A phenylalanine, set in a helix just ahead of a short loop, is the most distinctive residue of the site considered here, a largely helical surface that mixes hydrophobic and acidic side chains. The target is an endoglucanase from Clostridium, or possibly one domain of it, and the binder is a nanobody of 126 residues. Every structure and every effect on binding described here is predicted by computation, not measured.

The target sequence is: MCIDVICAAFLHISHLDDFDISFLKEYLNIETNQIVENIITIMGASCRIQYRNIISNYLSSDNQNIVDAAEEALETLDFMVQQKER

The starting nanobody is: QVQLQESGGGLVQAGGSLRLSCAASGNLFSYYNMGWYRQAPGKERELVASILITGRTNYADSVKGRFTISRDNAKNTVYLQMNSLKPEDTAVYYCAATSELVPPSRLFDVGYIAYWGQGTQVTVSS

Backbone model:
Amino acid sequence: MCIDVICAAFLHISHLDDFDISFLKEYLNIETNQIVENIITIMGASCRIQYRNIISNYLSSDNQNIVDAAEEALETLDFMVQQKER
Amino acid sequence: QVQLQESGGGLVQAGGSLRLSCAASGNLFSYYNMGWYRQAPGKERELVASILITGRTNYADSVKGRFTISRDNAKNTVYLQMNSLKPEDTAVYYCAATSELVPPSRLFDVGYIAYWGQGTQVTVSS
């Protein structure tokens, strides 16, 4: 199953819970900008702070959709982690 | 599964106000970005306002300053306060939910909406 089909399947999930998404890291350096955009959005919605640094690397991307996705993903991640800790 | 039910539509004179409500079923409302769309006769459905799970809002230029979107996660409800209504606001208004997993570049694309309400008619007379 190719990675673009896997990313599309995430659109049918209401939220990630404890689902292991660590395998997505392997695709960030080899996939299209649209797939990268999808992956960083999934990481932002994960409520898992270990992805923060990976997402932050994309703030300097030359693709504006990736920059926008990274900014939104960081805001979402920080929001969700803060809500969980309260 | 999420089911969305709009209410609050009706007939109002130009300059008037209406408040639309969208009640969501299910336990996962807080994981959805929510939006209000509208469709006038003979036109394509358009995004009017959106509110993210973080609380960040966006508005179509045609409604900025007149419409306010808000959400109440405890009540599983999203609202659209519509002030200073104009006849061109006449449309069927739809509540919509999209997954937090949809990136912002596609968040407003109707093909990425996971759930739609049935719609409520708003008619603004001159």
């Amino acid at each position: 199953m190719c990675i673009d089909v896997i990313c599309a399947a995430f659109l049918h999930i209401s939220h990630l819970d404890d689902f292991d998404i660590s395998f997505l890291k392997e695709y960030l350096n080899i996939e299209t900008n649209q797939i990268v955009e999808n992956i960083i959005t999934i990481m932002g919605a994960s409520c898992r702070i270990q992805y923060r640094n990976i997402i932050s690397n994309y703030l300097s991307s030359d693709n504006q959709n990736i920059v926008d996705a990274a900014e939104e993903a960081l805001e979402t991640l920080d929001f969700m982690v803060q809500q969980k800790e309260r | 599964q999420v089911q969305l039910q709009e209410s609050g539509g009706g007939l109002v004179q130009a300059g008037g106000s209406l408040r639309l409500s969208c009640a969501a079923s299910g336990n996962l409302f807080s994981y959805y970005n929510m939006g209000w769309y509208r469709q006038a006769p003979g036109k394509e459905r358009e995004l009017v306002a959106s509110i993210l799970i973080t609380g960040r809002t966006n508005y179509a230029d045609s409604v900025k300053g007149r419409f306010t979107i808000s959400r109440d996660n405890a009540k599983n409800t999203v609202y659209l306060q519509m002030n200073s209504l104009k006849p061109e606001d006449t449309a069927v208004y739809y509540c919509a939910a999209t997954s937090e997993l949809v990136p912002p570049s596609r968040l407003f694309d109707v093909g990425y909406i996971a759930y739609w309400g049935q719609g409520t008619q708003v008619t603004v007379s001159s």

Residues are numbered sequentially along each chain, not by an antibody convention. Mutations are always in the nanobody, and each mutant is built on and compared with the current lead, the best design so far.

The first mutant is Y32H+T54R. Tyr32 of CDR1 rests against the target's Ser14, and Thr54 of CDR2 against its Phe79. The result is a large predicted loss, and no reliable complex is obtained. A smaller ring may cover the target's loop less well, or arginine may be too long for the space beside Phe79, but the two effects cannot be separated.

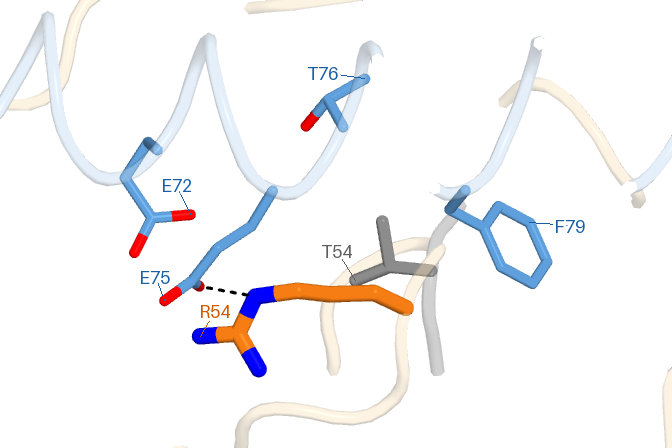
T54R beside target residues Glu72, Glu75, Thr76 and Phe79, with the old side chain in gray, the new one in orange and the target in blue. In every panel, a dashed line is a polar contact in that particular model; the text counts only contacts that most of the models share.

Y32K+R56T replaces the same tyrosine along with Arg56 of CDR2, which forms salt bridges to the target's Glu72 and Glu75. Predicted affinity is far lower, and the nanobody's placement is uncertain. Threonine cannot pair its charge with the glutamates, nor does lysine offer the flat face of tyrosine, so either could contribute.

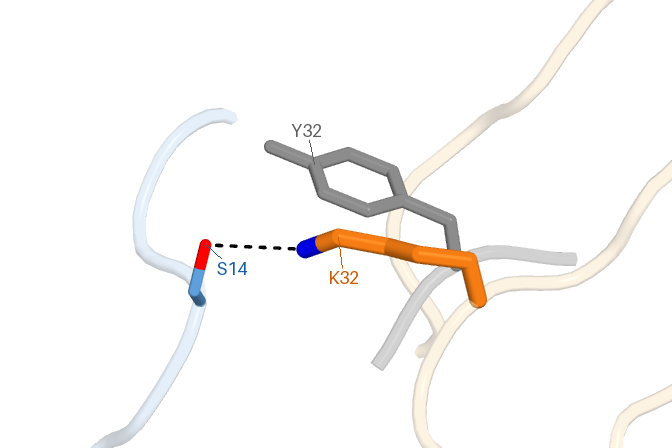
Y32K beside the target's Ser14.

S99G+P103R lies wholly in CDR3, where Ser99 grazes the target's Phe10, Leu11 and Ile13, and Pro103 lies against its Glu37 and Thr41. The pair is predicted to weaken binding greatly and gives no dependable pose. Although arginine might seem suited to a nearby glutamate, both mutations free the backbone, which may cost the loop its shape.

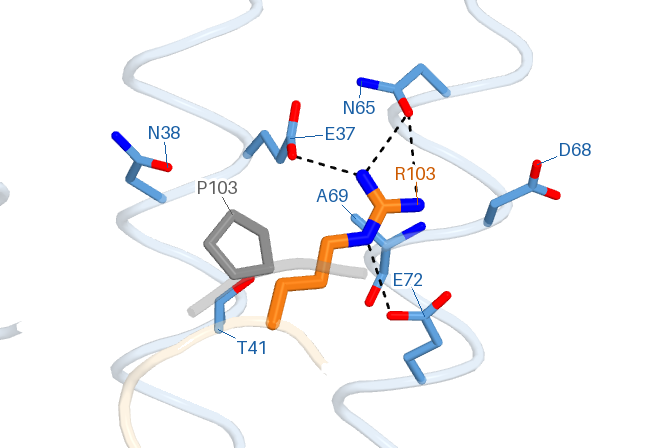
P103R among target residues Glu37, Asn38, Thr41, Asn65, Asp68, Ala69 and Glu72.

L28F+T54F puts aromatic rings in place of Leu28, a CDR1 residue touching the target's Ser14, and Thr54, which meets its Phe79. This mutant is far inferior by the score, with no trustworthy docking. Both substitutions tried at position 54 add bulk, so crowding is a possibility, though neither is tested alone.

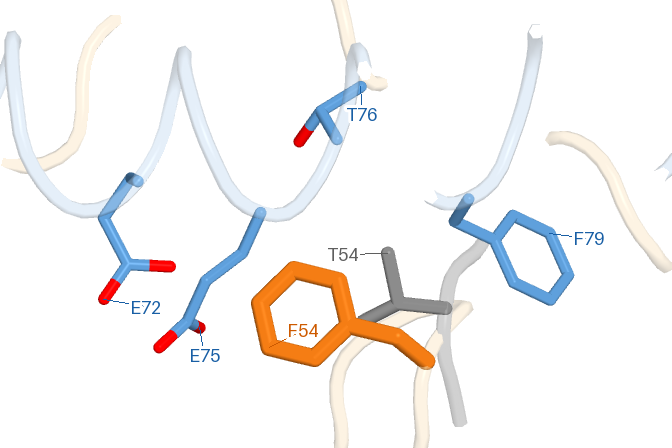
T54F beside target residues Glu72, Glu75, Thr76 and Phe79.

Y31P+R106G alters Tyr31 of CDR1, which contacts the target's His15 and Met80, and Arg106 of CDR3, which lies along its Gln34 and hydrogen-bonds to its Asn38. The combination is predicted to be severely damaging, and the complex cannot be modelled with confidence. It removes two long side chains while stiffening one loop and loosening another, any of which could matter.

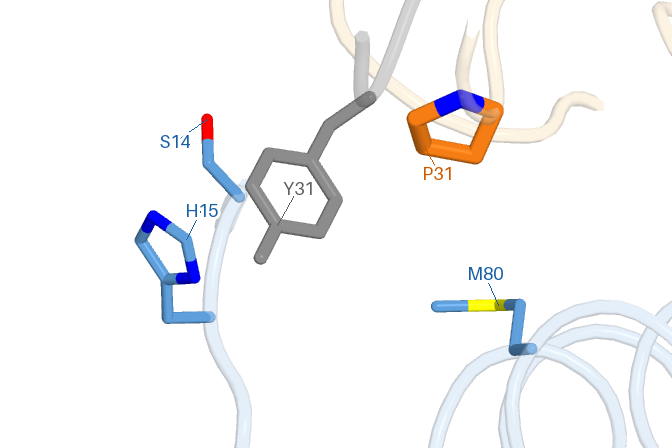
Y31P beside target residues Ser14, His15 and Met80.

In L52I+L101H, Leu52 of CDR2 only brushes the target's Glu72, whereas Leu101 of CDR3 nestles among its Phe10, Ile13, Leu16 and Ile42. A large predicted loss follows, without a convincing pose. Histidine is the likelier cause, since a polar ring is poorly suited to such a hydrophobic pocket.

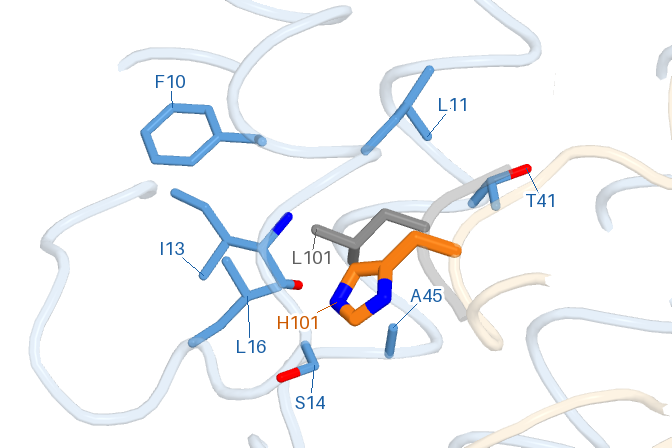
L101H among target residues Phe10, Leu11, Ile13, Ser14, Leu16, Thr41 and Ala45.

S105R+L107R introduces two arginines into CDR3. Ser105 hydrogen-bonds to the target's Glu37 and touches its Asn65, while Leu107 has no persistent contact. The pair is predicted to strengthen binding and becomes the current lead. Arg105 now forms a salt bridge with Glu37 and still touches Asn65, and Arg107 forms one with the target's Glu72. Elsewhere, the nanobody's Ile53 gains contact with the target's Met80, and its Glu100 hydrogen-bonds to the target's Thr76. In exchange, its Arg56 gives up Glu72 and its Arg106 loses the hydrogen bond to Asn38. Long, positive side chains reaching the acidic surface plausibly explain the gain, though their individual shares are unknown.

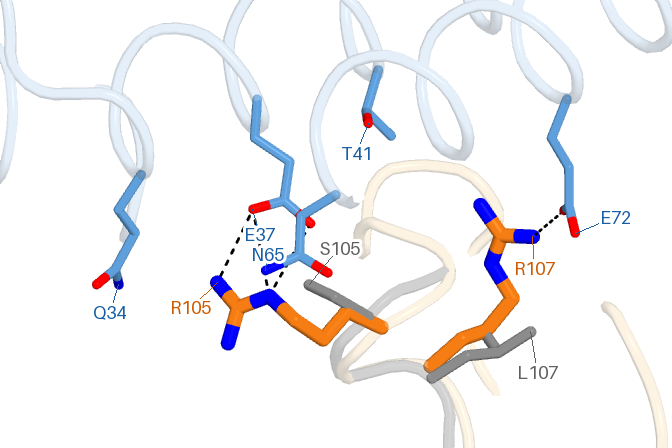
S105R and L107R with target residues Gln34, Glu37, Thr41, Asn65 and Glu72.

L28D+Y112L changes Leu28, now against the target's His15, and Tyr112 of CDR3, which rests on its Leu11. The mutations are predicted to be tolerated, with essentially no change, and are not kept. Asp28 hydrogen-bonds to the target's Ser14, Leu112 maintains the contact with Leu11, and the nanobody's Tyr32 and Ala114 form hydrogen bonds to the target's His12. Extra polar contacts may bring little because they replace bonds to water.

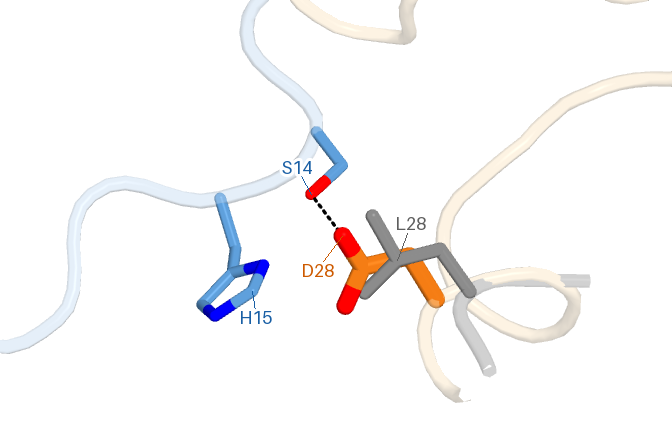
L28D beside target residues Ser14 and His15.

L28F+S99A again replaces the leucine next to the target's His15, together with Ser99, which in the current lead hydrogen-bonds to the backbone of the target's Ile13. Predicted affinity is lower. Phe28 touches both Ser14 and His15, but Ala99 has no hydroxyl and makes only glancing contact with the target's Leu11 and Ile13. The missing hydrogen bond may contribute, although the phenylalanine, present in an earlier losing mutant, is equally suspect.

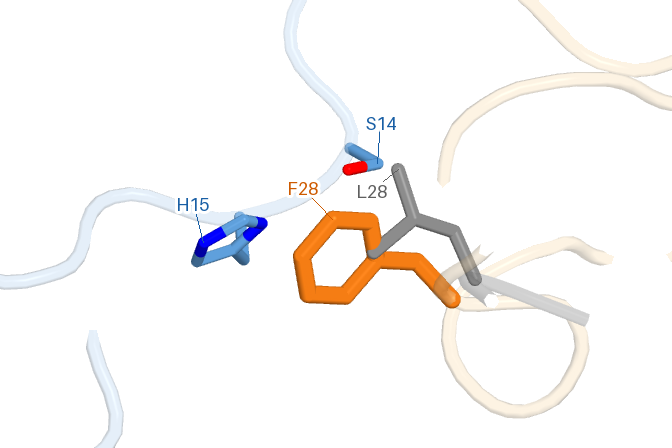
L28F beside target residues Ser14 and His15.

P104N+Y112V substitutes Pro104 of CDR3, which sits against the target's Ala69 and Glu72, and Tyr112, the partner of its Leu11. The mutant is predicted to weaken binding sharply, and no credible complex emerges. Asparagine may be too polar beside Ala69, or valine too short to reach Leu11 as leucine does.

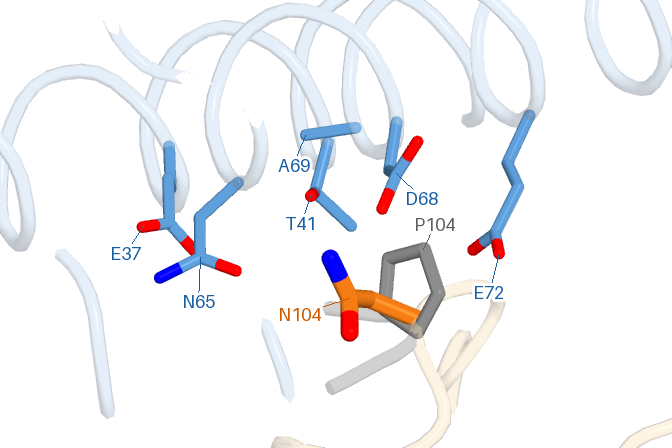
P104N among target residues Glu37, Thr41, Asn65, Asp68, Ala69 and Glu72.

L28I+P103L exchanges Leu28, on the target's His15, for its isomer, and Pro103, on its Glu37 and Thr41, for leucine. By the score the result is far inferior, and its pose is unresolved. Charged and hydrophobic replacements of Pro103 have now both accompanied large losses, suggesting that the compact, rigid ring is what matters.

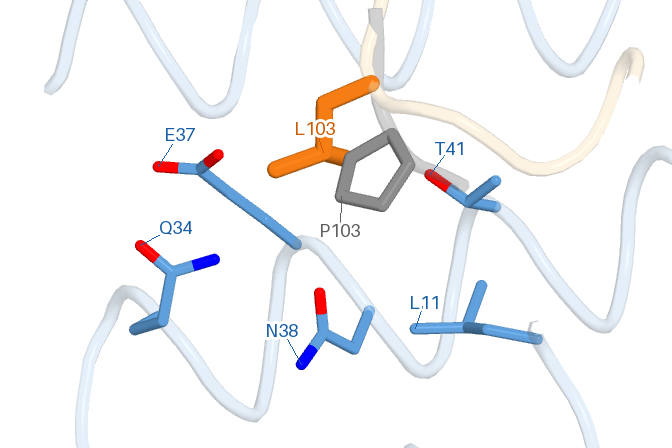
P103L among target residues Leu11, Gln34, Glu37, Asn38 and Thr41.

S99G+E100I changes adjacent CDR3 residues. Ser99 hydrogen-bonds to the backbone of the target's Ile13, and Glu100 touches its Ala45 and hydrogen-bonds to its Thr76. The pair is predicted to be advantageous and is carried forward in the current lead. Gly99 makes no lasting contact, while Ile100 lies against Ala45 and the target's Met80. The nanobody's Ile53 also reaches the target's Phe79, and its Arg105 picks up the target's Gln34 and Asn38, although its Leu28, Pro103 and Pro104 each shed some contact. A hydrophobic side chain probably suits this patch better than a carboxylate on an already acidic target, and glycine may help the loop adjust. The serine's hydrogen bond is dispensable here, which shifts suspicion for the earlier S99G+P103R loss toward the arginine.

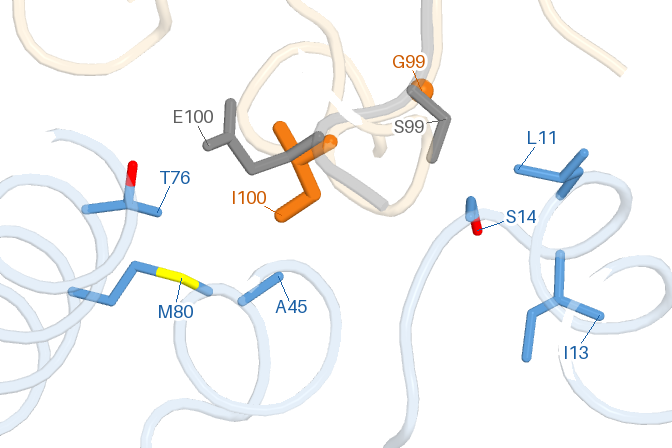
E100I and S99G with target residues Leu11, Ile13, Ser14, Ala45, Thr76 and Met80.

R56Y+L101M replaces Arg56, still paired with the target's Glu75, and Leu101, in the pocket formed by its Phe10, Ile13, Leu16, Ile42 and Ala45. Predicted affinity is about the same, so the current lead stands. Tyr56 has no stable contact, and Met101 occupies much the same pocket, gaining the target's His15 and losing Ile42. Some contacts appear in CDR1 as Arg105 loses its newer ones. A flexible hydrophobic residue seems able to stand in for leucine, and the Arg56 salt bridge appears inessential in this background.

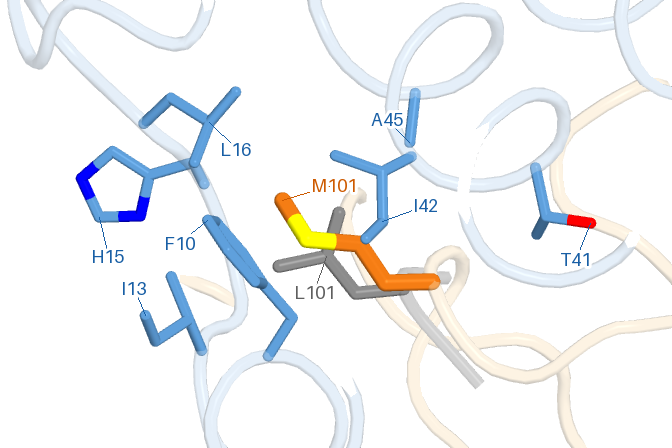
L101M among target residues Phe10, Ile13, His15, Leu16, Thr41, Ile42 and Ala45.

I53F+L101P alters Ile53 of CDR2, which lies on the target's Phe79 and Met80, and the pocket residue Leu101. The outcome is a large predicted loss. Phe53 keeps its contacts and adds the target's Thr76, but Pro101 touches only the target's Leu11 and Ala45, and the neighboring Val102 comes away from Leu11. Proline is probably too short to fill the pocket, a cost that a restored salt bridge from Arg56 to the target's Glu72 does not offset.

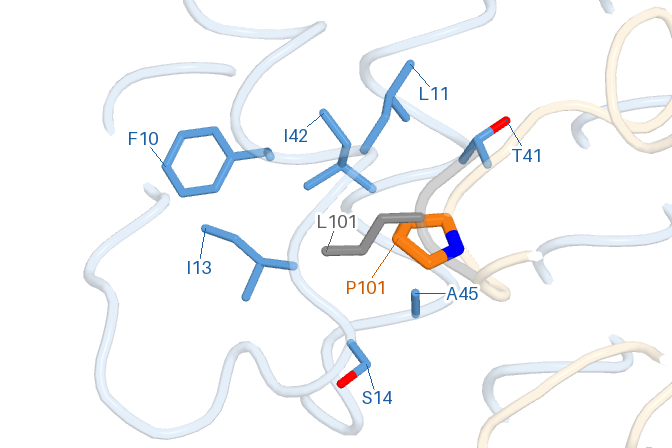
L101P among target residues Phe10, Leu11, Ile13, Ser14, Thr41, Ile42 and Ala45.

P104A+Y112L shrinks Pro104, which now touches the target's Ala69, and Tyr112, which covers its Leu11. This mutant is superior by the score and becomes the current lead. Ala104 barely meets the target's Glu72, and Leu112 stays on Leu11. The nanobody's Pro103 now also reaches Leu11, and its Thr54 reaches the target's Thr76. A small, nonpolar residue at 104 may let the loop settle. Y112L appeared earlier in a neutral mutant, but with a different partner and background, so the credit cannot be assigned.

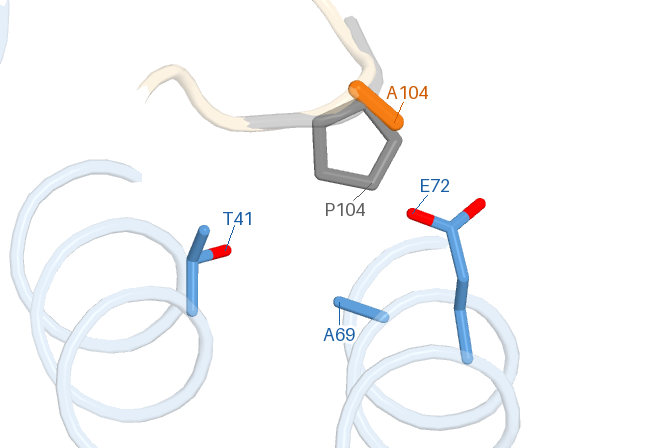
P104A beside target residues Thr41, Ala69 and Glu72.

Y32T+A104S introduces small hydroxyl-bearing residues at Tyr32, on the target's Ser14, and Ala104, at the fringe of its Glu72. The pair is predicted to be highly damaging. Thr32 has no steady contact, and Ser104 only skims the target's Ala69 and Glu72. The nanobody's Tyr31 leaves Ser14 and its Leu112 leaves the target's Leu11, despite a new hydrogen bond from Thr54 to the target's Glu75. Every replacement of Tyr32 has accompanied a large loss, so its ring may brace this edge of the interface, though polarity at 104 could also contribute.

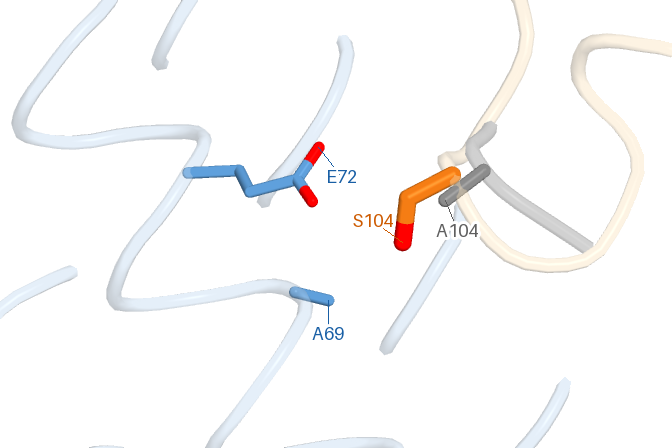
A104S beside target residues Ala69 and Glu72.

The best design overall carries S99G+E100I+P104A+S105R+L107R+Y112L, all in CDR3. Its predicted affinity is far higher than that of the starting nanobody, and its interface is modelled with confidence.

Its sequence is: QVQLQESGGGLVQAGGSLRLSCAASGNLFSYYNMGWYRQAPGKERELVASILITGRTNYADSVKGRFTISRDNAKNTVYLQMNSLKPEDTAVYYCAATGILVPARRRFDVGLIAYWGQGTQVTVSS

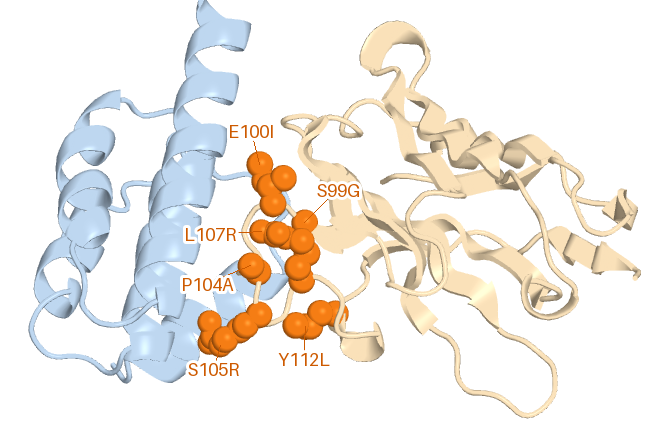
The final complex, with the target in pale blue, the nanobody in pale orange and side chains that differ from the start as orange spheres.

For this target, the predictions favor a hydrophobic center flanked by positive charge, with the caveat that every mutation was tested in a pair. Nanobody position 101 needs leucine or methionine for the pocket around the target's Phe10, Ile13 and Leu16. Isoleucine at 100, following glycine at 99, suits the target's Ala45 and Met80, while Val102, Pro103 and Leu112 enclose its Leu11. Arginines at 105 and 107 complement the target's Glu37 and Glu72, and alanine is favored at 104. Outside CDR3, Tyr31 and Tyr32 are best kept against the target's Ser14–His15 loop, and Ile53 and Thr54 against its Phe79, whereas position 56 appears more forgiving. The predictions argue against a polar residue or proline at 101, replacement of Tyr32 or Pro103, bulk at 54, phenylalanine at 28 and polar side chains at 104.